# Nanobody variants against TsaE

The target is TsaE from Eubacteriales, a protein involved in making the tRNA modification threonylcarbamoyladenosine.

Target sequence: MEIPFTVITNTVQETEQIGSTLADTLLENSRLPRFIALYGDLGVGKTAFVRGFTQKIAPRTGVRSPTFTLVNEYRGGIIPVFHFDMYRITGEDDLYSIGFDDYLATNAFCLAEWCENIPFAVPDRHLSVIIRKSDSARPDQRFIEITVHPDGKGDAGTC

Starting nanobody (VHH) sequence: QVQLVESGGGLVQAGGSLRLSCAASGFPSEIYHMGWYRQAPGKQRELVAAIYEDETLNYADFVEGRFTISRGNAKNTVYLQMNSLSVEDTAVYYCATIEFTPPRGAKIYWGQGTQVTVSS

The predicted pose of the binder on its target:
Amino acid sequence: MEIPFTVITNTVQETEQIGSTLADTLLENSRLPRFIALYGDLGVGKTAFVRGFTQKIAPRTGVRSPTFTLVNEYRGGIIPVFHFDMYRITGEDDLYSIGFDDYLATNAFCLAEWCENIPFAVPDRHLSVIIRKSDSARPDQRFIEITVHPDGKGDAGTC
Amino acid sequence: QVQLVESGGGLVQAGGSLRLSCAASGFPSEIYHMGWYRQAPGKQRELVAAIYEDETLNYADFVEGRFTISRGNAKNTVYLQMNSLSVEDTAVYYCATIEFTPPRGAKIYWGQGTQVTVSS
């Protein structure tokens, strides 16, 4: 997968496959960040994307949205996956109470759903995954956009 | 220079045992996670077992309690004890580790692999 990346998916399985392909990309000597910010409305497919990603890294892991637990840890592969749901986060105090900075410091992949709620806390270097529904005529169709932030060109001379 | 050196592969009869070992060297940072993957001809590489920096273990479902991963006295060494081997376990076994490179991300490193062949 070459980033920036855009695709149309027509099934939940296709959306899961995009997650799996991103995981392969990150494992293959990626200069890409380990924090993946997920954006999109309720039911758009963020958790399906996380499931596909996690199945590549940690196969046979039961992936569910951690809406009430706020974070799930998946340790079925050589690198842990931390899965956040920021839907209920209202500010910095809520985020600090779950130890978010400690998770960011851990040697793992981080996937955070509802990053619309935490713009102040998304790391400067991250991947953005935006998932949008198509019109009502194609209820299962999704548009997926994956970008790296900051979008630097050439070497690390962007600092 | 970064290196992962596997040993202990070979030919074994079904029901037999092998012990794989892997030593990592030349890493500029501490080694945090180590594990074993395998790849049979025409198949994708798959995780067999992992040991994390906190000594937590993980095994693929197909292991079914037959294999044990452990870390040596030096944290840069890992072992895989393989018991009750079957023909389906025939593959090249790769040692793997993760190096974390702030701020960019993580990189997986692979050994050259050691062949395990199980005869019926």
């Amino acid at each position: 997968m070459e980033i920036p990346f855009t695709v149309i998916t027509n099934t939940v399985q296709e959306t899961e496959q995009i997650g799996s392909t991103l995981a392969d990309t990150l494992l293959e000597n990626s200069r890409l960040p380990r924090f993946i910010a997920l954006y999109g409305d309720l039911g758009v497919g963020k958790t399906a994307f996380v499931r596909g990603f996690t199945q590549k890294i940690a196969p046979r892991t039961g992936v569910r949205s951690p809406t009430f637990t706020l974070v799930n840890e998946y340790r079925g592969g050589i690198i842990p996956v931390f899965h956040f749901d920021m839907y209920r986060i209202t500010g910095e105090d809520d985020l600090y109470s779950i130890g978010f900075d400690d998770y960011l410091a851990t040697n793992a992949f981080c996937l955070a759903e509802w990053c619309e709620n935490i713009p102040f806390a998304v790391p400067d270097r991250h991947l953005s995954v935006i998932i949008r529904k198509s019109d009502s005529a194609r209820p299962d169709q999704r548009f997926i956009e994956i970008t790296v932030h900051p979008d630097g060109k050439g070497d690390a001379g962007t600092c | 220079q970064v290196q992962l050196v596997e040993s202990g592969g070979g030919l074994v009869q079904a029901g037999g045992s092998l012990r794989l070992s892997c030593a990592a060297s030349g890493f500029p940072s501490e080694i945090y996670h180590m594990g074993w993957y395998r790849q049979a001809p025409g198949k994708q590489r798959e995780l067999v077992a992992a040991i994390y920096e906190d000594e937590t273990l993980n095994y693929a479902d197909f292991v079914e309690g037959r294999f044990t991963i452990s870390r040596g006295n030096a944290k840069n060494t890992v072992y895989l004890q393989m018991n009750s081997l079957s023909v389906e376990d025939t593959a090249v076994y790769y040692c793997a580790t993760i190096e974390f490179t702030p701020p960019r991300g993580a990189k997986i490193y692979w050994g050259q692999g050691t062949q395990v062949t199980v005869s019926s």

The site consists mostly of loops. The target stretch from R75 to P80 offers exposed backbone at G76 and G77 beside a hydrophobic patch formed by I78, I79 and P80. Target L27, R34, R60, N107 and R125 also meet the starting binder. Numbering is sequential along each chain and follows no antibody scheme. Nothing here has been tested at the bench, so all structures and effects on binding are predictions.

## 1. Y52F

Y52F in CDR2 is expected to help and is carried forward. Removing the hydroxyl costs the hydrogen bonds to the backbone of target R75 and G77, but the ring still lies against R75, I78 and P80. Binder E53 also gains contact with target N107. The ring therefore seems to matter more here than the hydroxyl.

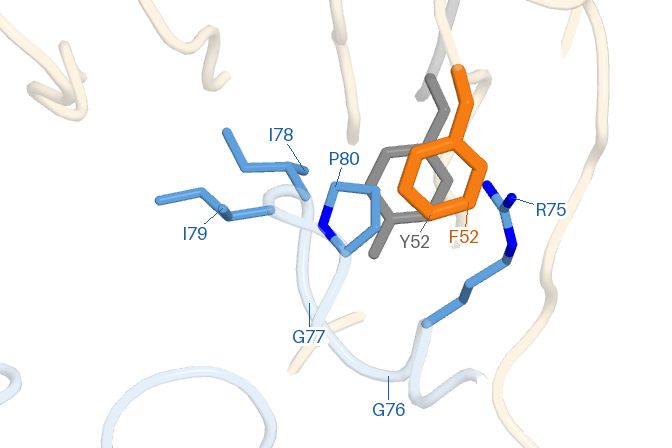
Y52F beside target R75 to P80, with the old side chain in gray, the new one in orange and target residues in blue. Each close-up shows one of several predicted models, with close polar atoms joined by dashes; the text follows the consensus of the predictions, so the two can differ.

## 2. Y32I and I108V

Together, Y32I in CDR1 and I108V in CDR3 are expected to hurt greatly. In the best design so far, binder Y32 rests on target N107 and binder I108 on target I79. The variant has no reliable bound model and is dropped. Both smaller side chains may lose packing, but their effects cannot be separated.

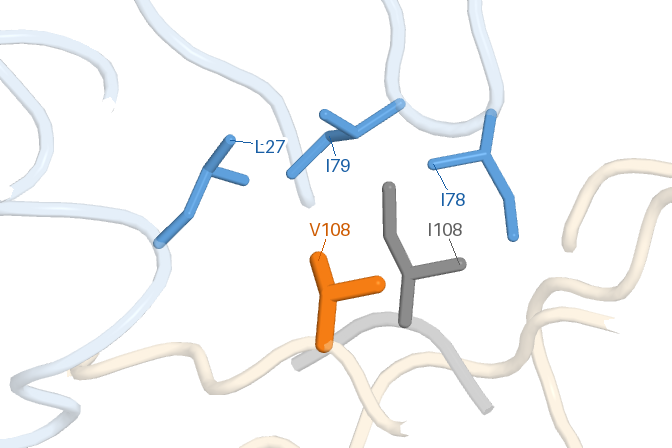
I108V near target L27, I78 and I79.

## 3. D54L

The CDR2 edit D54L is expected to hurt severely, so aspartate stays. Binder D54 forms a salt bridge with target R75, whereas the leucine variant cannot be placed on the target with confidence. A plausible cause is the loss of charge pairing, which leaves a hydrophobic group beside the arginine.

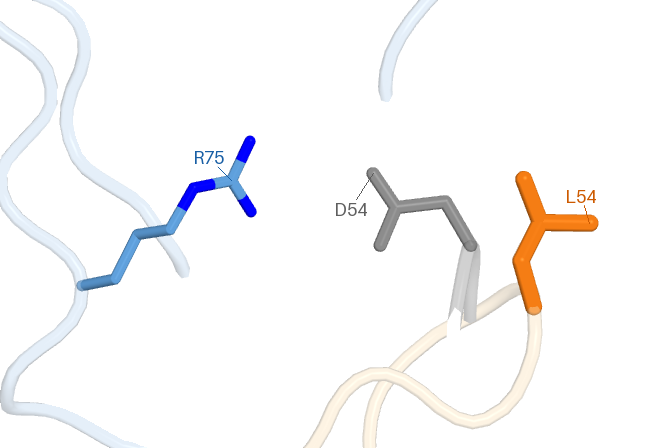
D54L next to target R75.

## 4. M34A, I98L and R104S

Combining M34A in CDR1 with I98L and R104S in CDR3 is expected to help, and this variant becomes the best design so far. Binder position 34 only grazes target I78 before and after, and L98 keeps the contacts of isoleucine with target I78 and I79. Binder R104 merely brushes target S30, while S104 hydrogen-bonds to target R125 and, through its own backbone, to target R34.

Elsewhere, binder N58 gains packing and a hydrogen bond at target G76, binder H33 shifts from target I78 to I79, and binder D54 loses its salt bridge, so that pairing appears not to be essential. Removing a positive charge near target arginines may contribute to the gain, although no edit is tested alone.

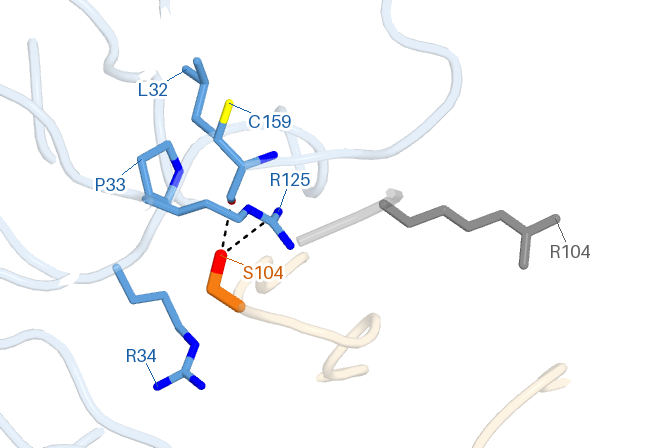
R104S near target L32, P33, R34 and R125, with the old binder laid onto the new pose.

## 5. N58S

N58S in CDR2 is expected to hurt and is not kept. The asparagine lies against target G76 and hydrogen-bonds to the backbone of R75, G76 and G77. Serine retains only the bond to R75, although binder H33 regains contact with target I78. The longer amide probably spans this exposed backbone better than a short hydroxyl can.

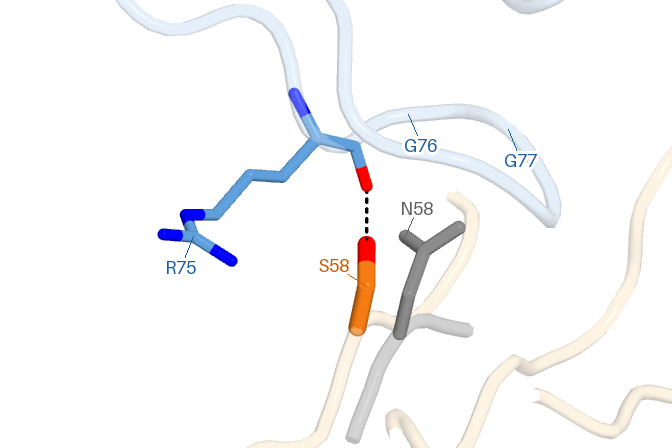
N58S alongside target R75, G76 and G77.

## 6. A50V

Enlarging a CDR2 side chain with A50V is expected to hurt, and alanine is retained. Alanine scarcely reaches target G77 and I78, while valine presses against both. In exchange, binder F52 loses contact with target I78, binder N58 loses its packing against target G76, and the backbone of binder S104 loses its bond to target R34. The extra bulk appears to displace more useful contacts.

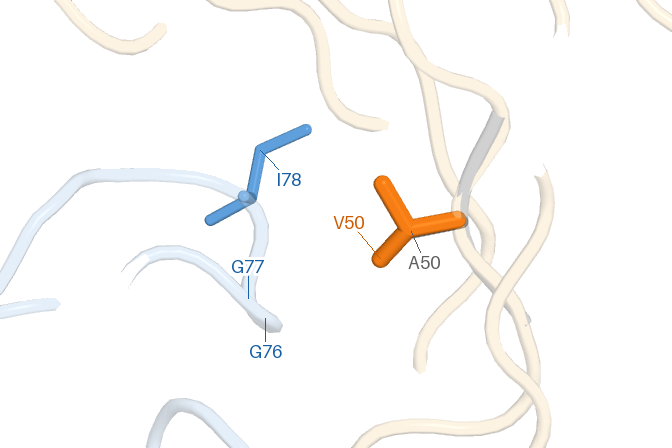
A50V near target G76, G77 and I78, with the old binder superposed on the new pose.

## 7. F52P and A96P

The variant with F52P in CDR2 and A96P in CDR3 is set aside, as the pair is expected to hurt badly. Binder F52 covers target R75, I78, I79 and P80, and binder A96 lightly touches I78. With the prolines, no dependable complex emerges. Loss of the ring could be responsible, as could the backbone restriction imposed by either proline.

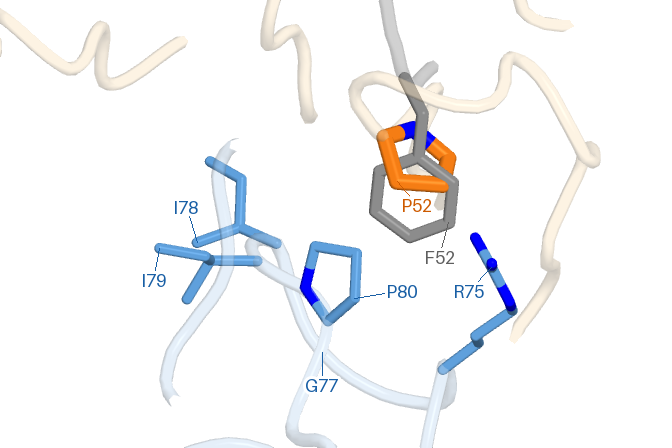
F52P near target R75 and G77 to P80, with the variant laid onto the earlier design's pose.

## 8. T101I and A106Y

The CDR3 edits T101I and A106Y are expected to hurt greatly, and neither is kept. Binder T101 sits at the edge of contact with target S30, and binder A106 rests against target R34. The variant's placement is too uncertain to give new contacts. Tyrosine may be too large for the space, but the loss of the threonine hydroxyl could also matter.

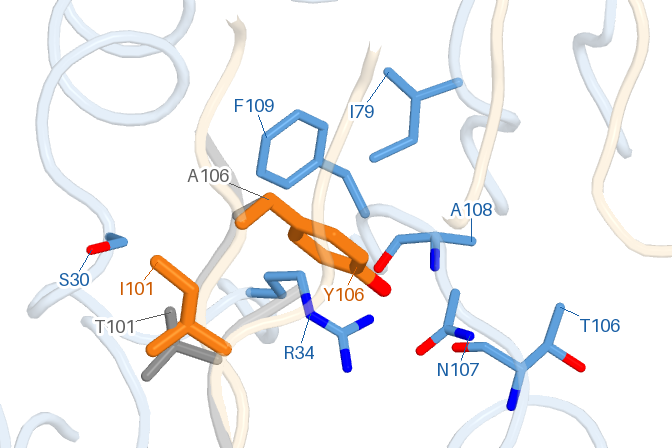
A106Y and T101I near target S30, R34, I79, N107 and F109, with the variant laid onto the earlier design's pose.

## 9. A96V and I108W

Pairing A96V with I108W, both in CDR3, is expected to hurt severely. Binder A96 grazes target I78, while binder I108 lies against target L27 and I78 and shares a backbone hydrogen bond with L27. The variant yields no trustworthy complex and is dropped. Both edits add volume near target I78, so crowding is a possible cause.

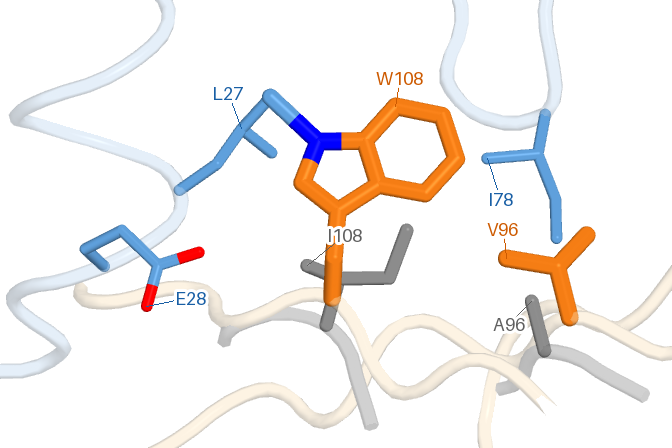
I108W and A96V near target L27, E28 and I78.

## 10. H33L and A50M

H33L in CDR1 with A50M in CDR2 is expected to hurt by a wide margin, leaving the best design so far unchanged. Binder H33 contacts target I79 and P80 and hydrogen-bonds to the backbone of N107, while binder A50 just reaches target G77 and I78. No bound arrangement is modelled with confidence after the edits. Leucine cannot make that hydrogen bond, and methionine may crowd the loop as valine seems to, so either could be at fault.

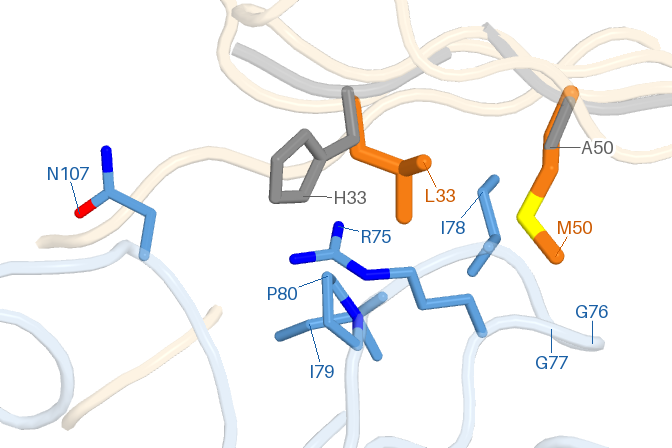
H33L and A50M near target R75 to P80 and N107, with the variant laid onto the earlier design's pose.

## 11. F100V and A106V

In CDR3, F100V and A106V together are expected to help, and both are carried forward. Binder F100 contacts target R34, I79 and N107, of which V100 keeps only N107. Meanwhile, binder V106 extends the alanine's contact with target R34 to I79 and F109. It plausibly takes over hydrophobic surface vacated by the ring, though the gain belongs to the pair.

The binder framework also engages further: Y37 hydrogen-bonds to the backbone of target I78, E46 forms a salt bridge with target R60, and L47 reaches target G76. Binder H33 and F52 lose contact with target I79, and binder E53 loses its packing against target N107.

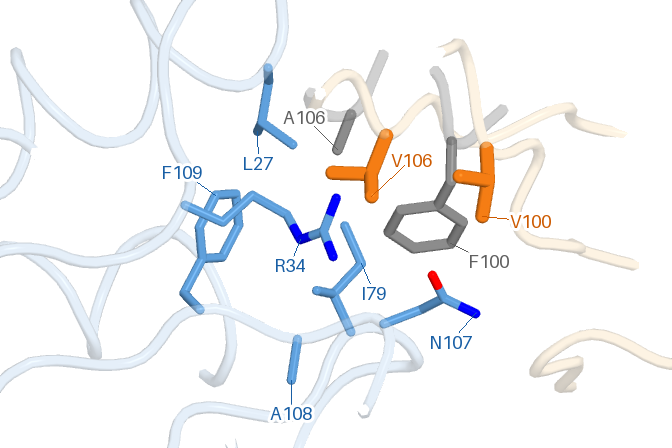
A106V and F100V among target L27, R34, I79, N107 and F109.

## 12. E53Y

E53Y in CDR2 is expected to make little difference, and glutamate stays. Binder E53 hydrogen-bonds to target N107, whereas tyrosine makes no consistent contact. That bond seems to contribute little, perhaps because water can satisfy the same groups.

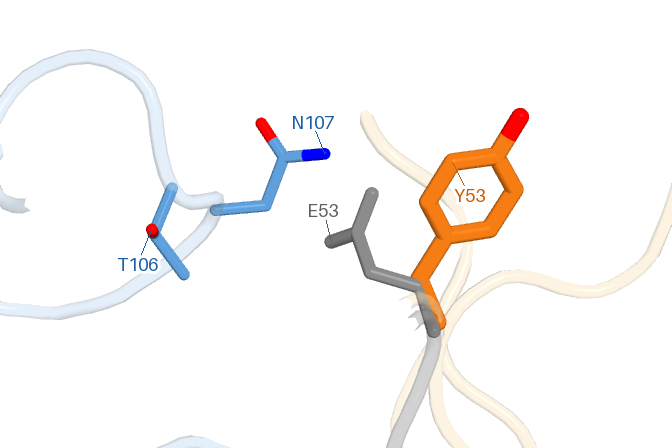
E53Y near target T106 and N107.

## 13. G35Y

The CDR1 edit G35Y is expected to hurt greatly and is discarded. Binder G35 only skims target I78, and the tyrosine variant has no reliable placement. There is probably no room for a ring, which could either collide with the target loop or disturb the nanobody's own fold.

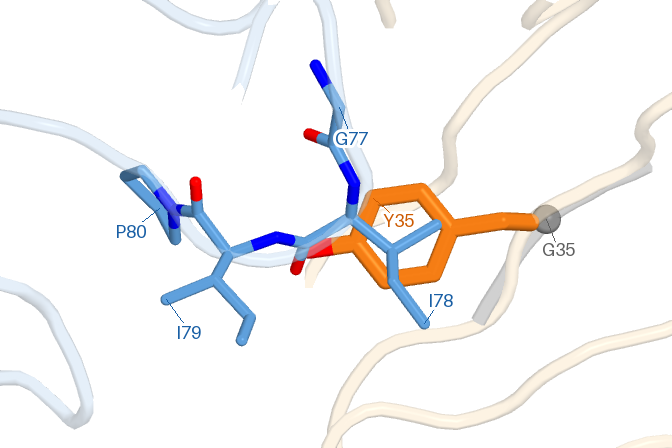
G35Y near target G77 to P80, with the variant laid onto the earlier design's pose.

## 14. A34R, N58D and V100T

As a set, A34R in CDR1, N58D in CDR2 and V100T in CDR3 are expected to hurt, and none is kept. Binder position 34 still grazes target I78, and T100 preserves the contact with target N107. Binder D58 stays against target R75 but loses the hydrogen bond to its backbone, perhaps because aspartate lacks the amide's donor group.

The salt bridge from binder E46 to target R60 and the contact of binder T101 with target S30 also disappear, and the backbone of binder S104 now bonds to the backbone of target R34. The decline cannot be assigned to one edit.

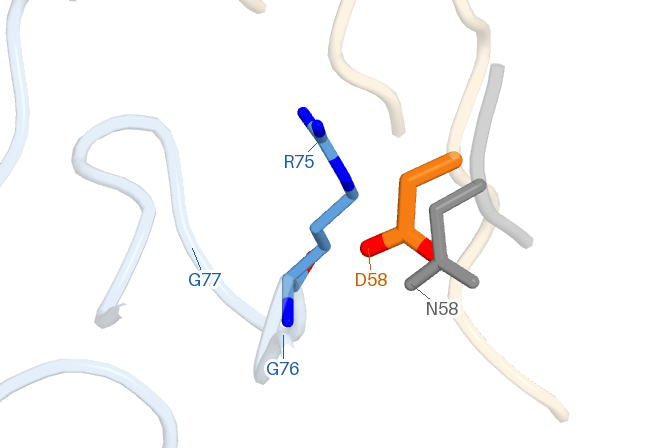
N58D alongside target R75, G76 and G77.

## 15. V100L

Lengthening a CDR3 side chain with V100L is expected to hurt, so valine remains. Either residue contacts target N107. Binder T101 gains a hydrogen bond to target S30, while binder T56 loses contact with target R75. These changes do not clearly explain the outcome.

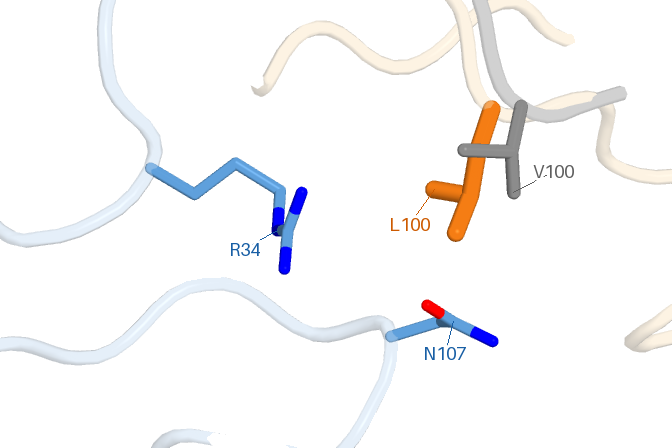
V100L near target R34 and N107.

## The resulting design and what the target favors

Variant 11 is the best overall. It carries M34A, Y52F, I98L, F100V, R104S and A106V and is predicted to bind far better than the start, with moderate confidence in the modelled interface.

Final sequence: QVQLVESGGGLVQAGGSLRLSCAASGFPSEIYHAGWYRQAPGKQRELVAAIFEDETLNYADFVEGRFTISRGNAKNTVYLQMNSLSVEDTAVYYCATLEVTPPSGVKIYWGQGTQVTVSS

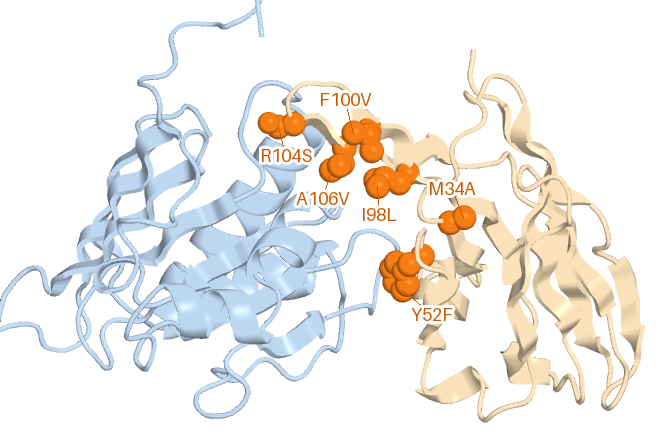
The whole final complex, with the target in pale blue, the binder in pale orange and side chains that differ from the start as orange spheres.

The predictions favor a binder that covers target I78, I79 and P80 with rings and medium-sized aliphatic side chains: H33, Y37, F52, L98, V106 and I108. Phenylalanine is preferred to tyrosine at binder position 52, and valine to leucine at 100 when 106 is also valine. Around this patch, they favor an amide at binder position 58 for the exposed loop backbone and an aspartate at 54 near target R75. A small polar residue at 104 appears to suit target R34 and R125, although that evidence comes from combined edits. Binder position 53 seems more tolerant.

The predictions disfavor added bulk at binder positions 35 and 50, which face the target loop, and leucine in place of the acid at 54. With less certainty about the individual edits, they also argue against prolines at 52 and 96 and large aromatic side chains at 106 and 108.